# Swapping residues in a minibinder for a pectinesterase inhibitor domain protein

The target is a pectinesterase inhibitor domain containing protein from Cannabaceae.

Target sequence: MDAPNSHKILSFLALFLLFFLCSTSRPTKAAPQQVVENICKETISYARCIEALGSDPRTKLAENLKALAKISLDLAINNAKDSLAFIKNLLKKKNVRSRSNTGLALIQCSASYQGAIASFKSARTELHEDAMTANYDVKTVVDNADSCDNEMVSRNVRIPLISLRNDQLRLYSSIGYVITNKL

Starting binder sequence: MAGGGSRRDRRDRVRRRRRKQRLVQQAARAFSRLMDAEDRLRRNGGDDDDLDDVRRAEKRFRRRAKKLEDDDDYDDDDEELISFMRDIVN

This is the structural model for those sequences.
Amino acid sequence: MDAPNSHKILSFLALFLLFFLCSTSRPTKAAPQQVVENICKETISYARCIEALGSDPRTKLAENLKALAKISLDLAINNAKDSLAFIKNLLKKKNVRSRSNTGLALIQCSASYQGAIASFKSARTELHEDAMTANYDVKTVVDNADSCDNEMVSRNVRIPLISLRNDQLRLYSSIGYVITNKL
Amino acid sequence: MAGGGSRRDRRDRVRRRRRKQRLVQQAARAFSRLMDAEDRLRRNGGDDDDLDDVRRAEKRFRRRAKKLEDDDDYDDDDEELISFMRDIVN
């Protein structure tokens, strides 16, 4: 009298139970810190994302991804504005000639940062009604950072503080992209 | 579900933003080319071909700057940048 193949039946039951457990293991409403950690894992830098979002006390109170997106875009706008001001101040320094390669690179970088600010503001404005447009807007900021870096490279200009600010621009672009992609 | 009018309005805002960003970049690039042309003119001692290059580059820069200044979304940061570049040209 042949019994059913019990190893196949148990294997199917184990696979079914694993599938069932995976299906029923839906996340509960995660604490704000866990949401930030999950977002930052998908960005270009986990550590810098945690530091950036954590710098704003509103992050601990963010109840959903849209609130977190608003915070990230506010930070992005302020950071890009501070960087534009930094570039403009470099242009005003007595030892930076406007017609030099350094001056010309800084002028291009100013134009790039105006574009980045406009893109982050546009994303912030559209966030509530059109997450897809906001997502595209934040993604294009990488092109602004690249434009500034590429001009410095083509002119053989090296300004480490601007390179760091371009990387920060890329960080905020990445954070905004990941969050808006999930809205 | 968002209506077609609302989506068209959002697309128009995106198009205007992208247009203005392009105009800013085009003005900055035209300025850079003008400065390079002027530098060549100085290095080469006022050669006629370099003079023609400067004239063409200046005309292009003035055209790009005007197009940006005429854009509906032209703002204070754009004006500051354009004014800075115009002061250097003059």

All structures and effects described here are computed predictions, and none has been confirmed by experiment.

## R18Y, Q21R and F84Y

What do two tyrosines and a relocated arginine do for the starting binder?

Prediction: The swaps are predicted to be neutral, so the starting design remains the current lead. On binder helix 1, Tyr18 adds a hydrogen bond to target Asp137, while Arg21 repeats glutamine's contacts with target Gly115 and Ser119. On helix 3, Tyr84 keeps phenylalanine's partners.

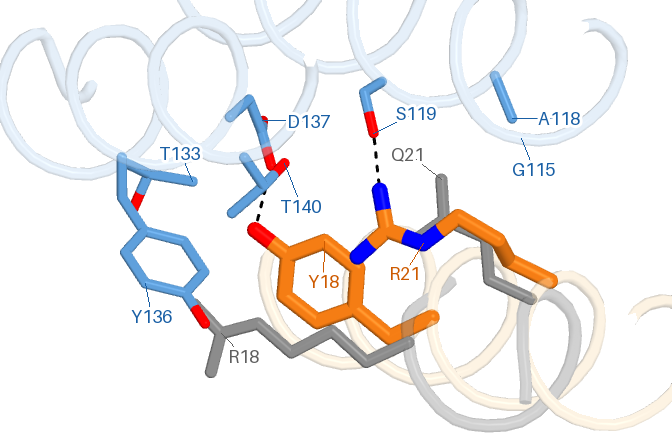
Q21R and R18Y near target Gly115, Ser119, Tyr136 and Asp137, with old side chains gray, new ones orange and target residues blue. In every panel, a dashed line is a polar contact in that particular model; the description keeps to bonds found in a majority of the models.

## Q21N, I88H and V89Y

How does a shorter amide on helix 1 fare alongside two rings at the end of helix 3?

Prediction: The modelled interaction gets stronger, and this candidate becomes the current lead. Binder Asn21 trades glutamine's hydrogen bond to target Ser119 for one to the Gly115 backbone. His88 stays against target Ser98 but loses Arg99, and the binder's Tyr89 has no consistent partner. No single swap can be credited.

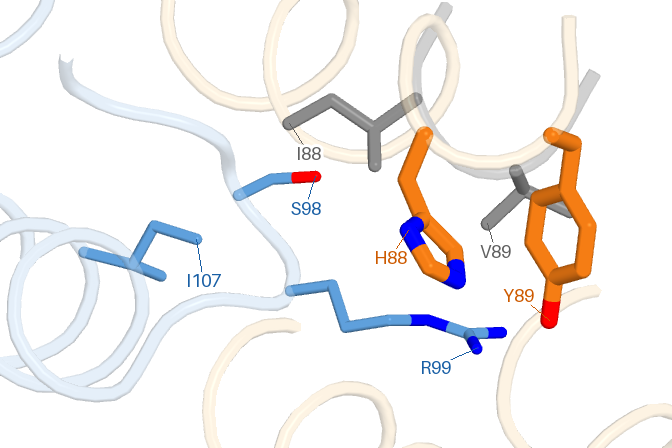
I88H and V89Y beside target Ser98, Arg99 and Ile107.

## R13D and M85H

What follows from a charge reversal on helix 1 and a histidine on helix 3?

Prediction: This candidate is far less likely to bind, by the model, and is dropped. In the current lead, Met85 rests on target Ile107, while Arg13 only grazes target Thr125. Losing a hydrophobic contact may matter, but the candidate cannot be placed reliably, so its contacts are unknown.

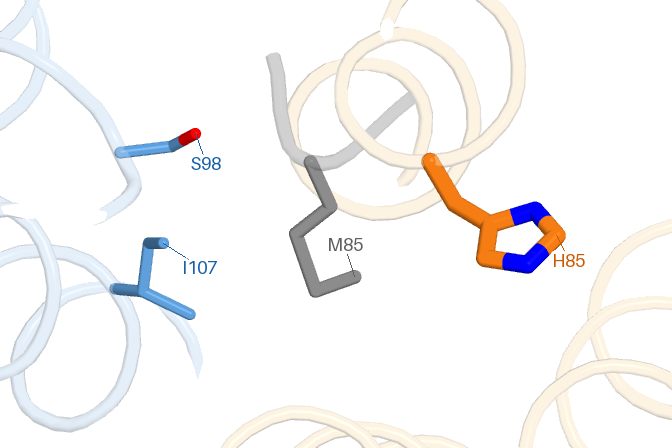
M85H, overlaid on the earlier design's pose, with target Ser98 and Ile107.

## R7N, R17H and E80K

What if helix 1 gives up two arginines and helix 3 gains a lysine?

Prediction: The predicted effect is strongly negative, and the current lead stands. Binder positions 7 and 80 lose their salt bridges to target Glu129 and Lys88, respectively. Arg17 reaches target Ala118, Lys121 and Ser122, whereas the shorter histidine keeps only Ala118. These losses cannot be weighed separately.

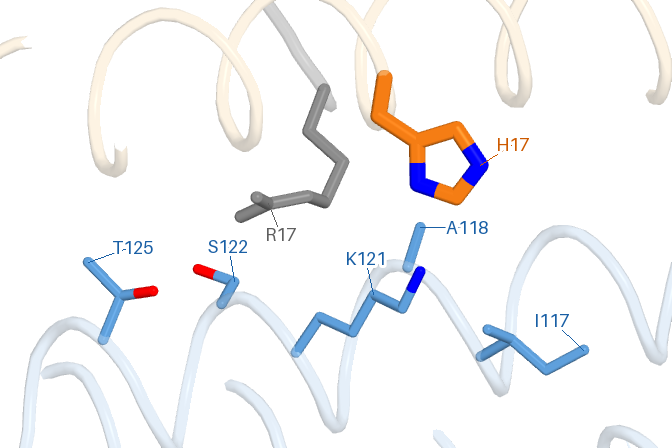
R17H facing target Ala118, Lys121 and Ser122.

## R18E

Does the sign of the charge at this helix 1 position matter?

Prediction: The swap is predicted to be deleterious and is not kept. Binder Arg18 forms a salt bridge with target Asp137. Glutamate puts a negative charge beside that same carboxylate, probably turning attraction into repulsion.

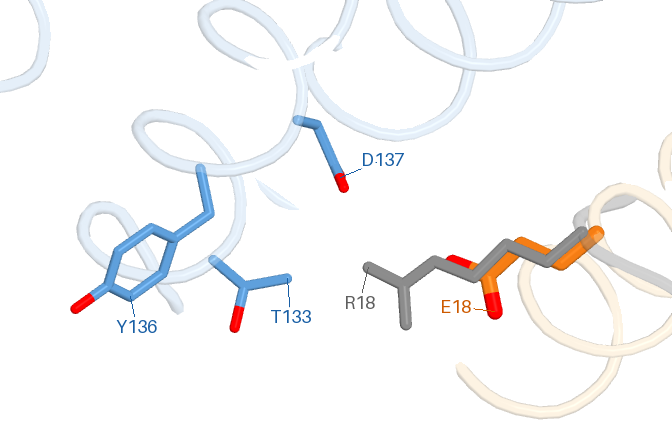
R18E with target Thr133, Tyr136 and Asp137.

## R18N and A28L

How does helix 1 take an uncharged amide and a bulkier hydrophobic residue?

Prediction: The modelled interaction gets much weaker, so both swaps are discarded. Binder Asn18 exchanges the salt bridge to target Asp137 for a hydrogen bond to Tyr136. Binder Ala28 lightly touches target Ile107, Gln108 and Ala111, while leucine presses on Gln108. Lost charge pairing, crowding or both could be responsible.

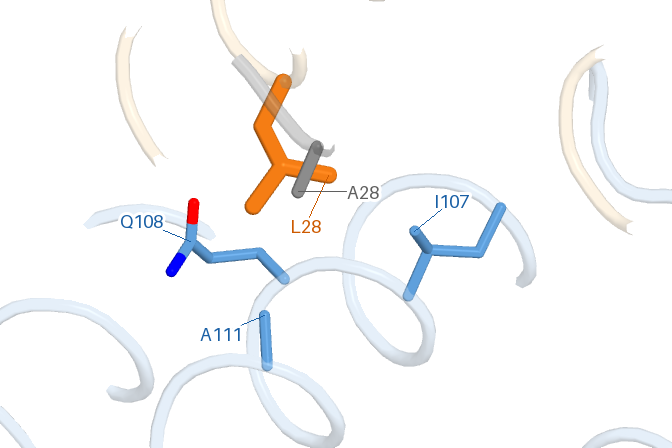
A28L opposite target Ile107, Gln108 and Ala111.

## K20E

What happens when a helix 1 lysine turns acidic?

Prediction: By the model, the candidate is less likely to bind, and the lysine stays. Binder Lys20 only brushes target Gln114, and glutamate finds no lasting contact. Small shifts occur elsewhere, but the contacts do not clearly explain the result.

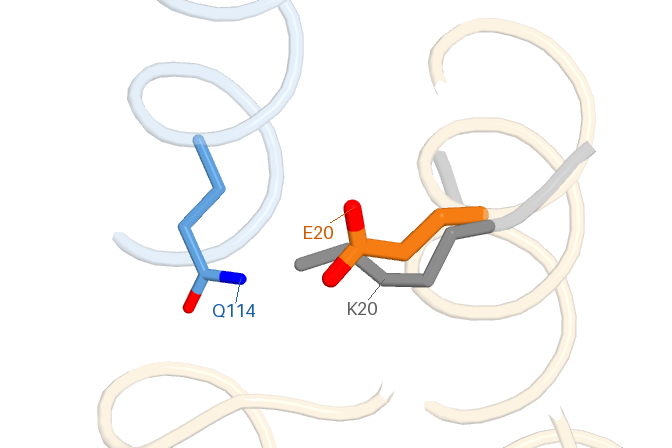
K20E near target Gln114.

## D77R, L81F and F84Y

How does helix 3 respond to an arginine and two aromatic swaps?

Prediction: The set is predicted to be highly deleterious and is left behind. Binder Asp77 pairs with target Lys88, so arginine there brings two positive charges together. Phe81 retains leucine's contacts with target Ile107 and Ala111, and the binder's Tyr84 loses target Arg97. Repulsion is a plausible cause, though added bulk may contribute.

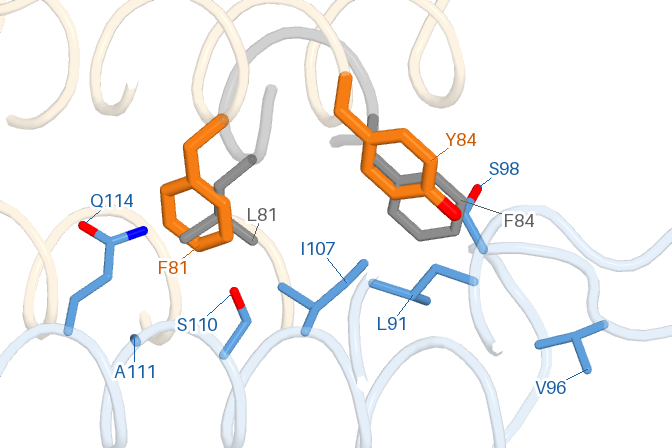
F84Y and L81F among target Leu91, Ser98, Ile107 and Ala111.

## F31D, M35I and D78G

What comes of aspartate and isoleucine on helix 1, with glycine on helix 3?

Prediction: The predicted effect is negative, leaving the current lead in place. Binder Phe31 covers target Ser98, Leu104 and Ile107, a largely hydrophobic patch that the small, charged aspartate hardly reaches. Binder Ile35 preserves methionine's contacts, while Gly78 gives up a hydrogen bond to target Gln114. Either loss could account for the decline.

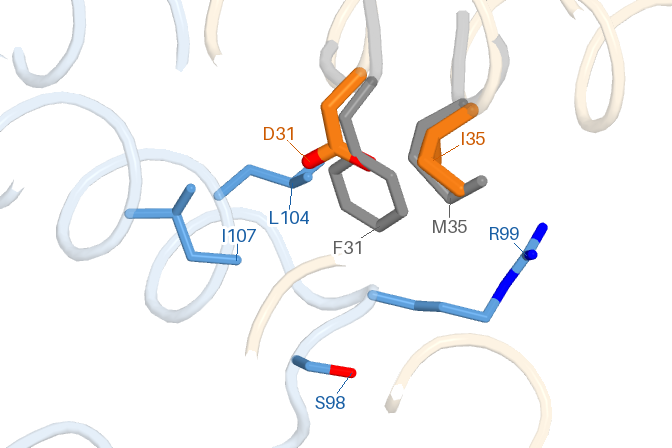
F31D and M35I with target Ser98, Arg99, Leu104 and Ile107.

## K20Q, D78F and E80Y

What if two helix 3 acids become aromatic and a helix 1 lysine becomes glutamine?

Prediction: The modelled interaction becomes far weaker, and nothing carries forward. Binder Phe78 and Tyr80 still lie against target Gln114 and Lys88, respectively, but without the former hydrogen bond and salt bridge. Binder position 20 remains peripheral. Packing alone may be a poor substitute beside these polar side chains.

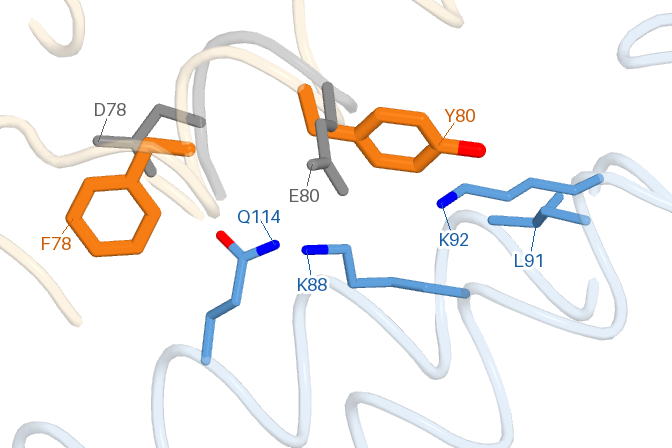
E80Y and D78F beside target Lys88, Lys92 and Gln114.

## V14R and N21L

How does helix 1 fare with a new charge at one site and a leucine at another?

Prediction: The pair is predicted to be deleterious and is set aside. Binder Val14 nestles against target Ser122, Thr125 and Glu126. Arginine instead bonds to Ser122 and pairs with Asp137, which loses its bridge to binder Arg18, suggesting competition between the arginines. Leu21 gains packing but forfeits the hydrogen bond to target Gly115.

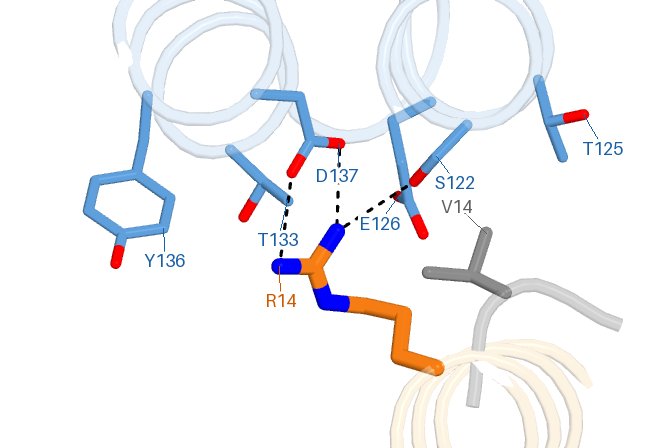
V14R amid target Ser122, Thr125, Glu126 and Asp137.

## L81I

What does exchanging a helix 3 leucine for its isomer do?

Prediction: The predicted effect is large and negative, so leucine is retained. Binder Leu81 sits on target Ile107 and Ala111, whereas isoleucine meets Ser110 instead. The salt bridge from binder Glu38 to target Arg99 also disappears. With size unchanged, branching nearer the backbone probably spoils the fit.

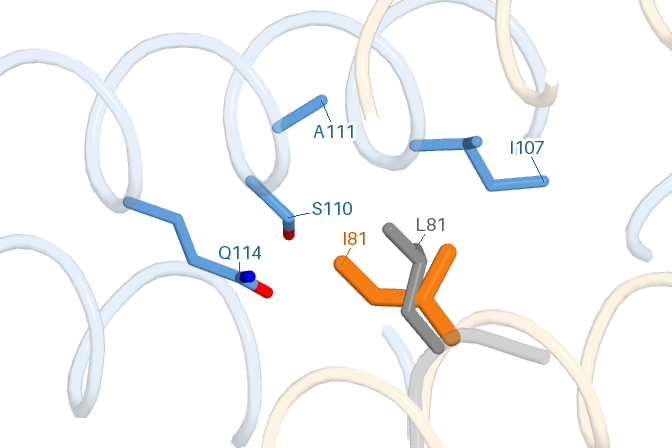
L81I against target Ile107, Ser110, Ala111 and Gln114.

## L81V

How does the smaller valine do at the same position?

Prediction: The model makes this candidate much less likely to bind, and it is rejected. No trustworthy arrangement of the complex emerges. Valine branches at the same carbon as isoleucine, so it too may lack leucine's reach toward target Ile107 and Ala111.

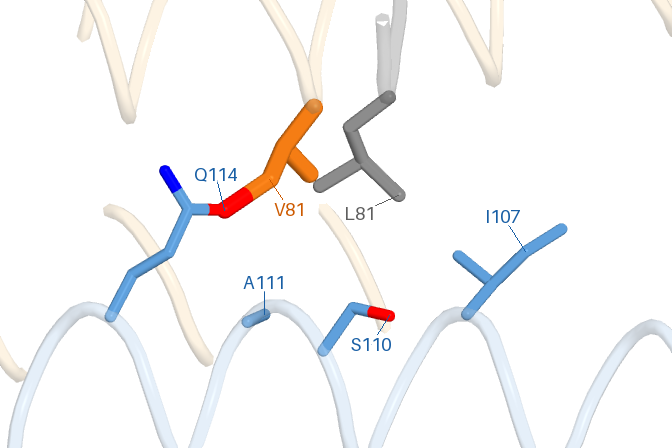
L81V shown with target Ile107, Ser110, Ala111 and Gln114.

## R17G, R42H and E80K

What if glycine and histidine replace two helix 1 arginines, with lysine again on helix 3?

Prediction: The modelled interaction is about unchanged, and the current lead holds. Binder Gly17 sheds most of arginine's contacts, and Lys80 loses the bridge to target Lys88. His42, however, removes a positive charge near target Arg99, which might offset those losses. E80K evidently does not always bring a large penalty.

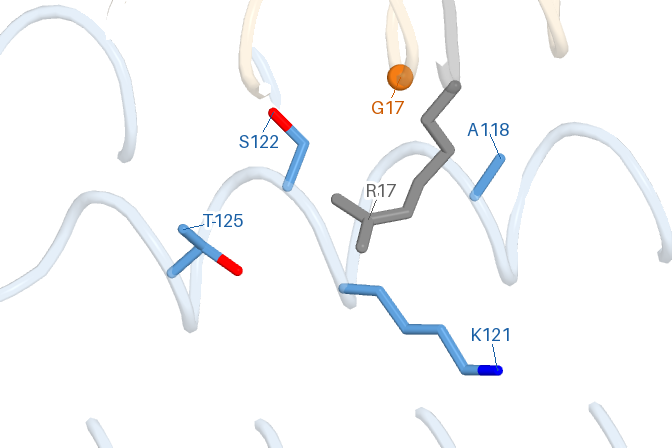
R17G across from target Ala118, Lys121, Ser122 and Thr125.

## S32W

What is the effect of growing a helix 1 serine into tryptophan?

Prediction: The swap is predicted to be strongly deleterious and goes no further. Binder Ser32 hydrogen bonds to target Arg155. Tryptophan leans on target Glu151 and Arg155 and bonds to Glu151. Despite these new contacts, the rigid ring may be too large for the site.

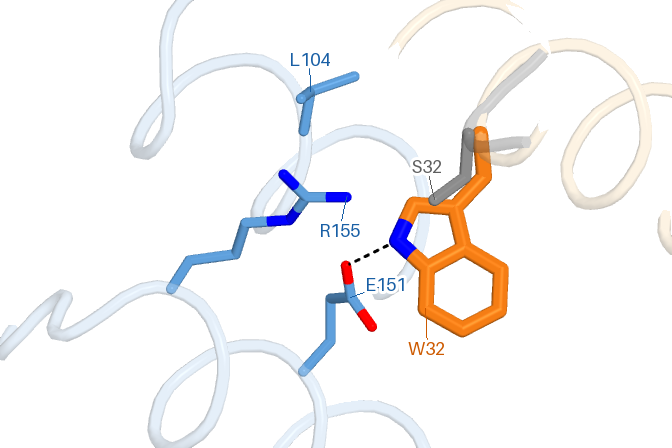
S32W near target Leu104, Glu151 and Arg155.

## R42E and H88I

What results from a charge reversal on helix 1 and restoring the original isoleucine on helix 3?

Prediction: The predicted effect is positive, making this candidate the current lead. Binder Glu42 has no stable partner but removes the like charge near target Arg99. Where binder His88 meets only target Ser98, isoleucine contacts Arg99, Gly103, Leu104 and Ile107. Reduced repulsion and hydrophobic packing may both help, though neither is tested alone.

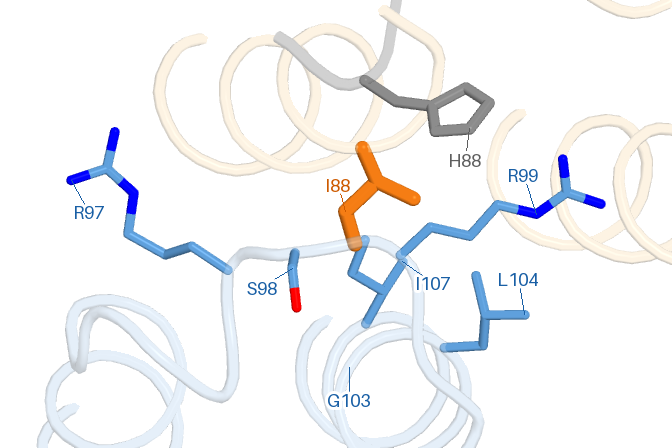
H88I with target Ser98, Arg99, Gly103, Leu104 and Ile107.

## S32L

How does leucine compare with serine at this helix 1 position?

Prediction: The swap is predicted to be beneficial and joins the current lead. Binder Leu32 gives up the hydrogen bond to target Arg155 and settles against Leu104 and Gln108. It probably extends the hydrophobic contact made by binder Phe31 and Met35, whereas the larger tryptophan lies against charged residues.

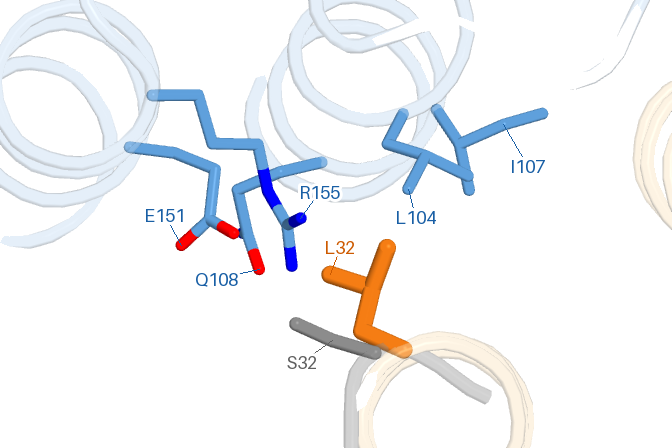
S32L alongside target Leu104, Gln108 and Arg155.

## R7P and N21Y

What do a proline early in helix 1 and a tyrosine farther along change?

Prediction: By the model, binding is about as likely as before, and neither swap is adopted. Binder Pro7 still touches target Glu129 but cannot form arginine's salt bridge. At binder position 21, packing moves from target Ala118 to Gln114 and Gly115, with a new hydrogen bond to Asn144. Gains and losses may cancel.

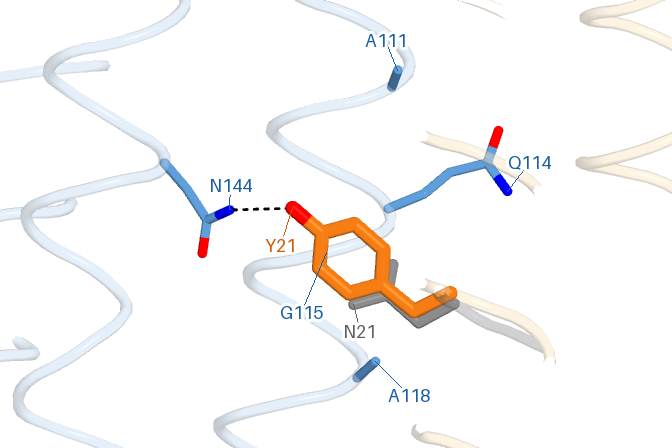
N21Y among target Gln114, Gly115, Ala118 and Asn144.

## Q21N, S32L, R42E and V89Y together

The best design overall carries these four swaps, with position 88 back at isoleucine. Its modelled interaction is far stronger than that of the starting binder, and its interface is predicted with confidence.

Final binder sequence: MAGGGSRRDRRDRVRRRRRKNRLVQQAARAFLRLMDAEDRLERNGGDDDDLDDVRRAEKRFRRRAKKLEDDDDYDDDDEELISFMRDIYN

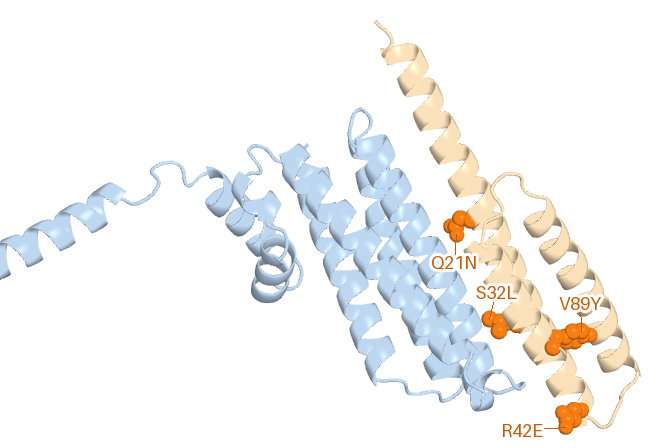
The whole final complex, with the target pale blue, the binder pale orange and side chains that differ from the start as orange spheres.

## What does this target want from a binder?

The predictions favor hydrophobic side chains around target Leu104 and Ile107, supplied by binder Phe31, Leu32, Met35, Leu81, Met85 and Ile88, with Phe84 against target Leu91. Shape appears to matter: single swaps favor leucine over serine or tryptophan at position 32, and over isoleucine or valine at 81.

Around that patch, they favor complementary charges. Binder Arg7 and Arg10 pair with target Glu129, and binder Arg18 with target Asp137. Binder acids at 36 and 38 meet target Arg155 and Arg99, respectively, while those at 77 and 80 meet Lys88. The binder's small Val14 and polar Asn21 and Asp78 also persist, though they are only tested in combinations.

The predictions argue against glutamate at binder positions 18 and 20. Less certainly, because the swaps come in groups, they disfavor positive charge at 42 or 77, extra bulk at 28, polar residues at 31 or 85, and aromatic rings at 78 and 80.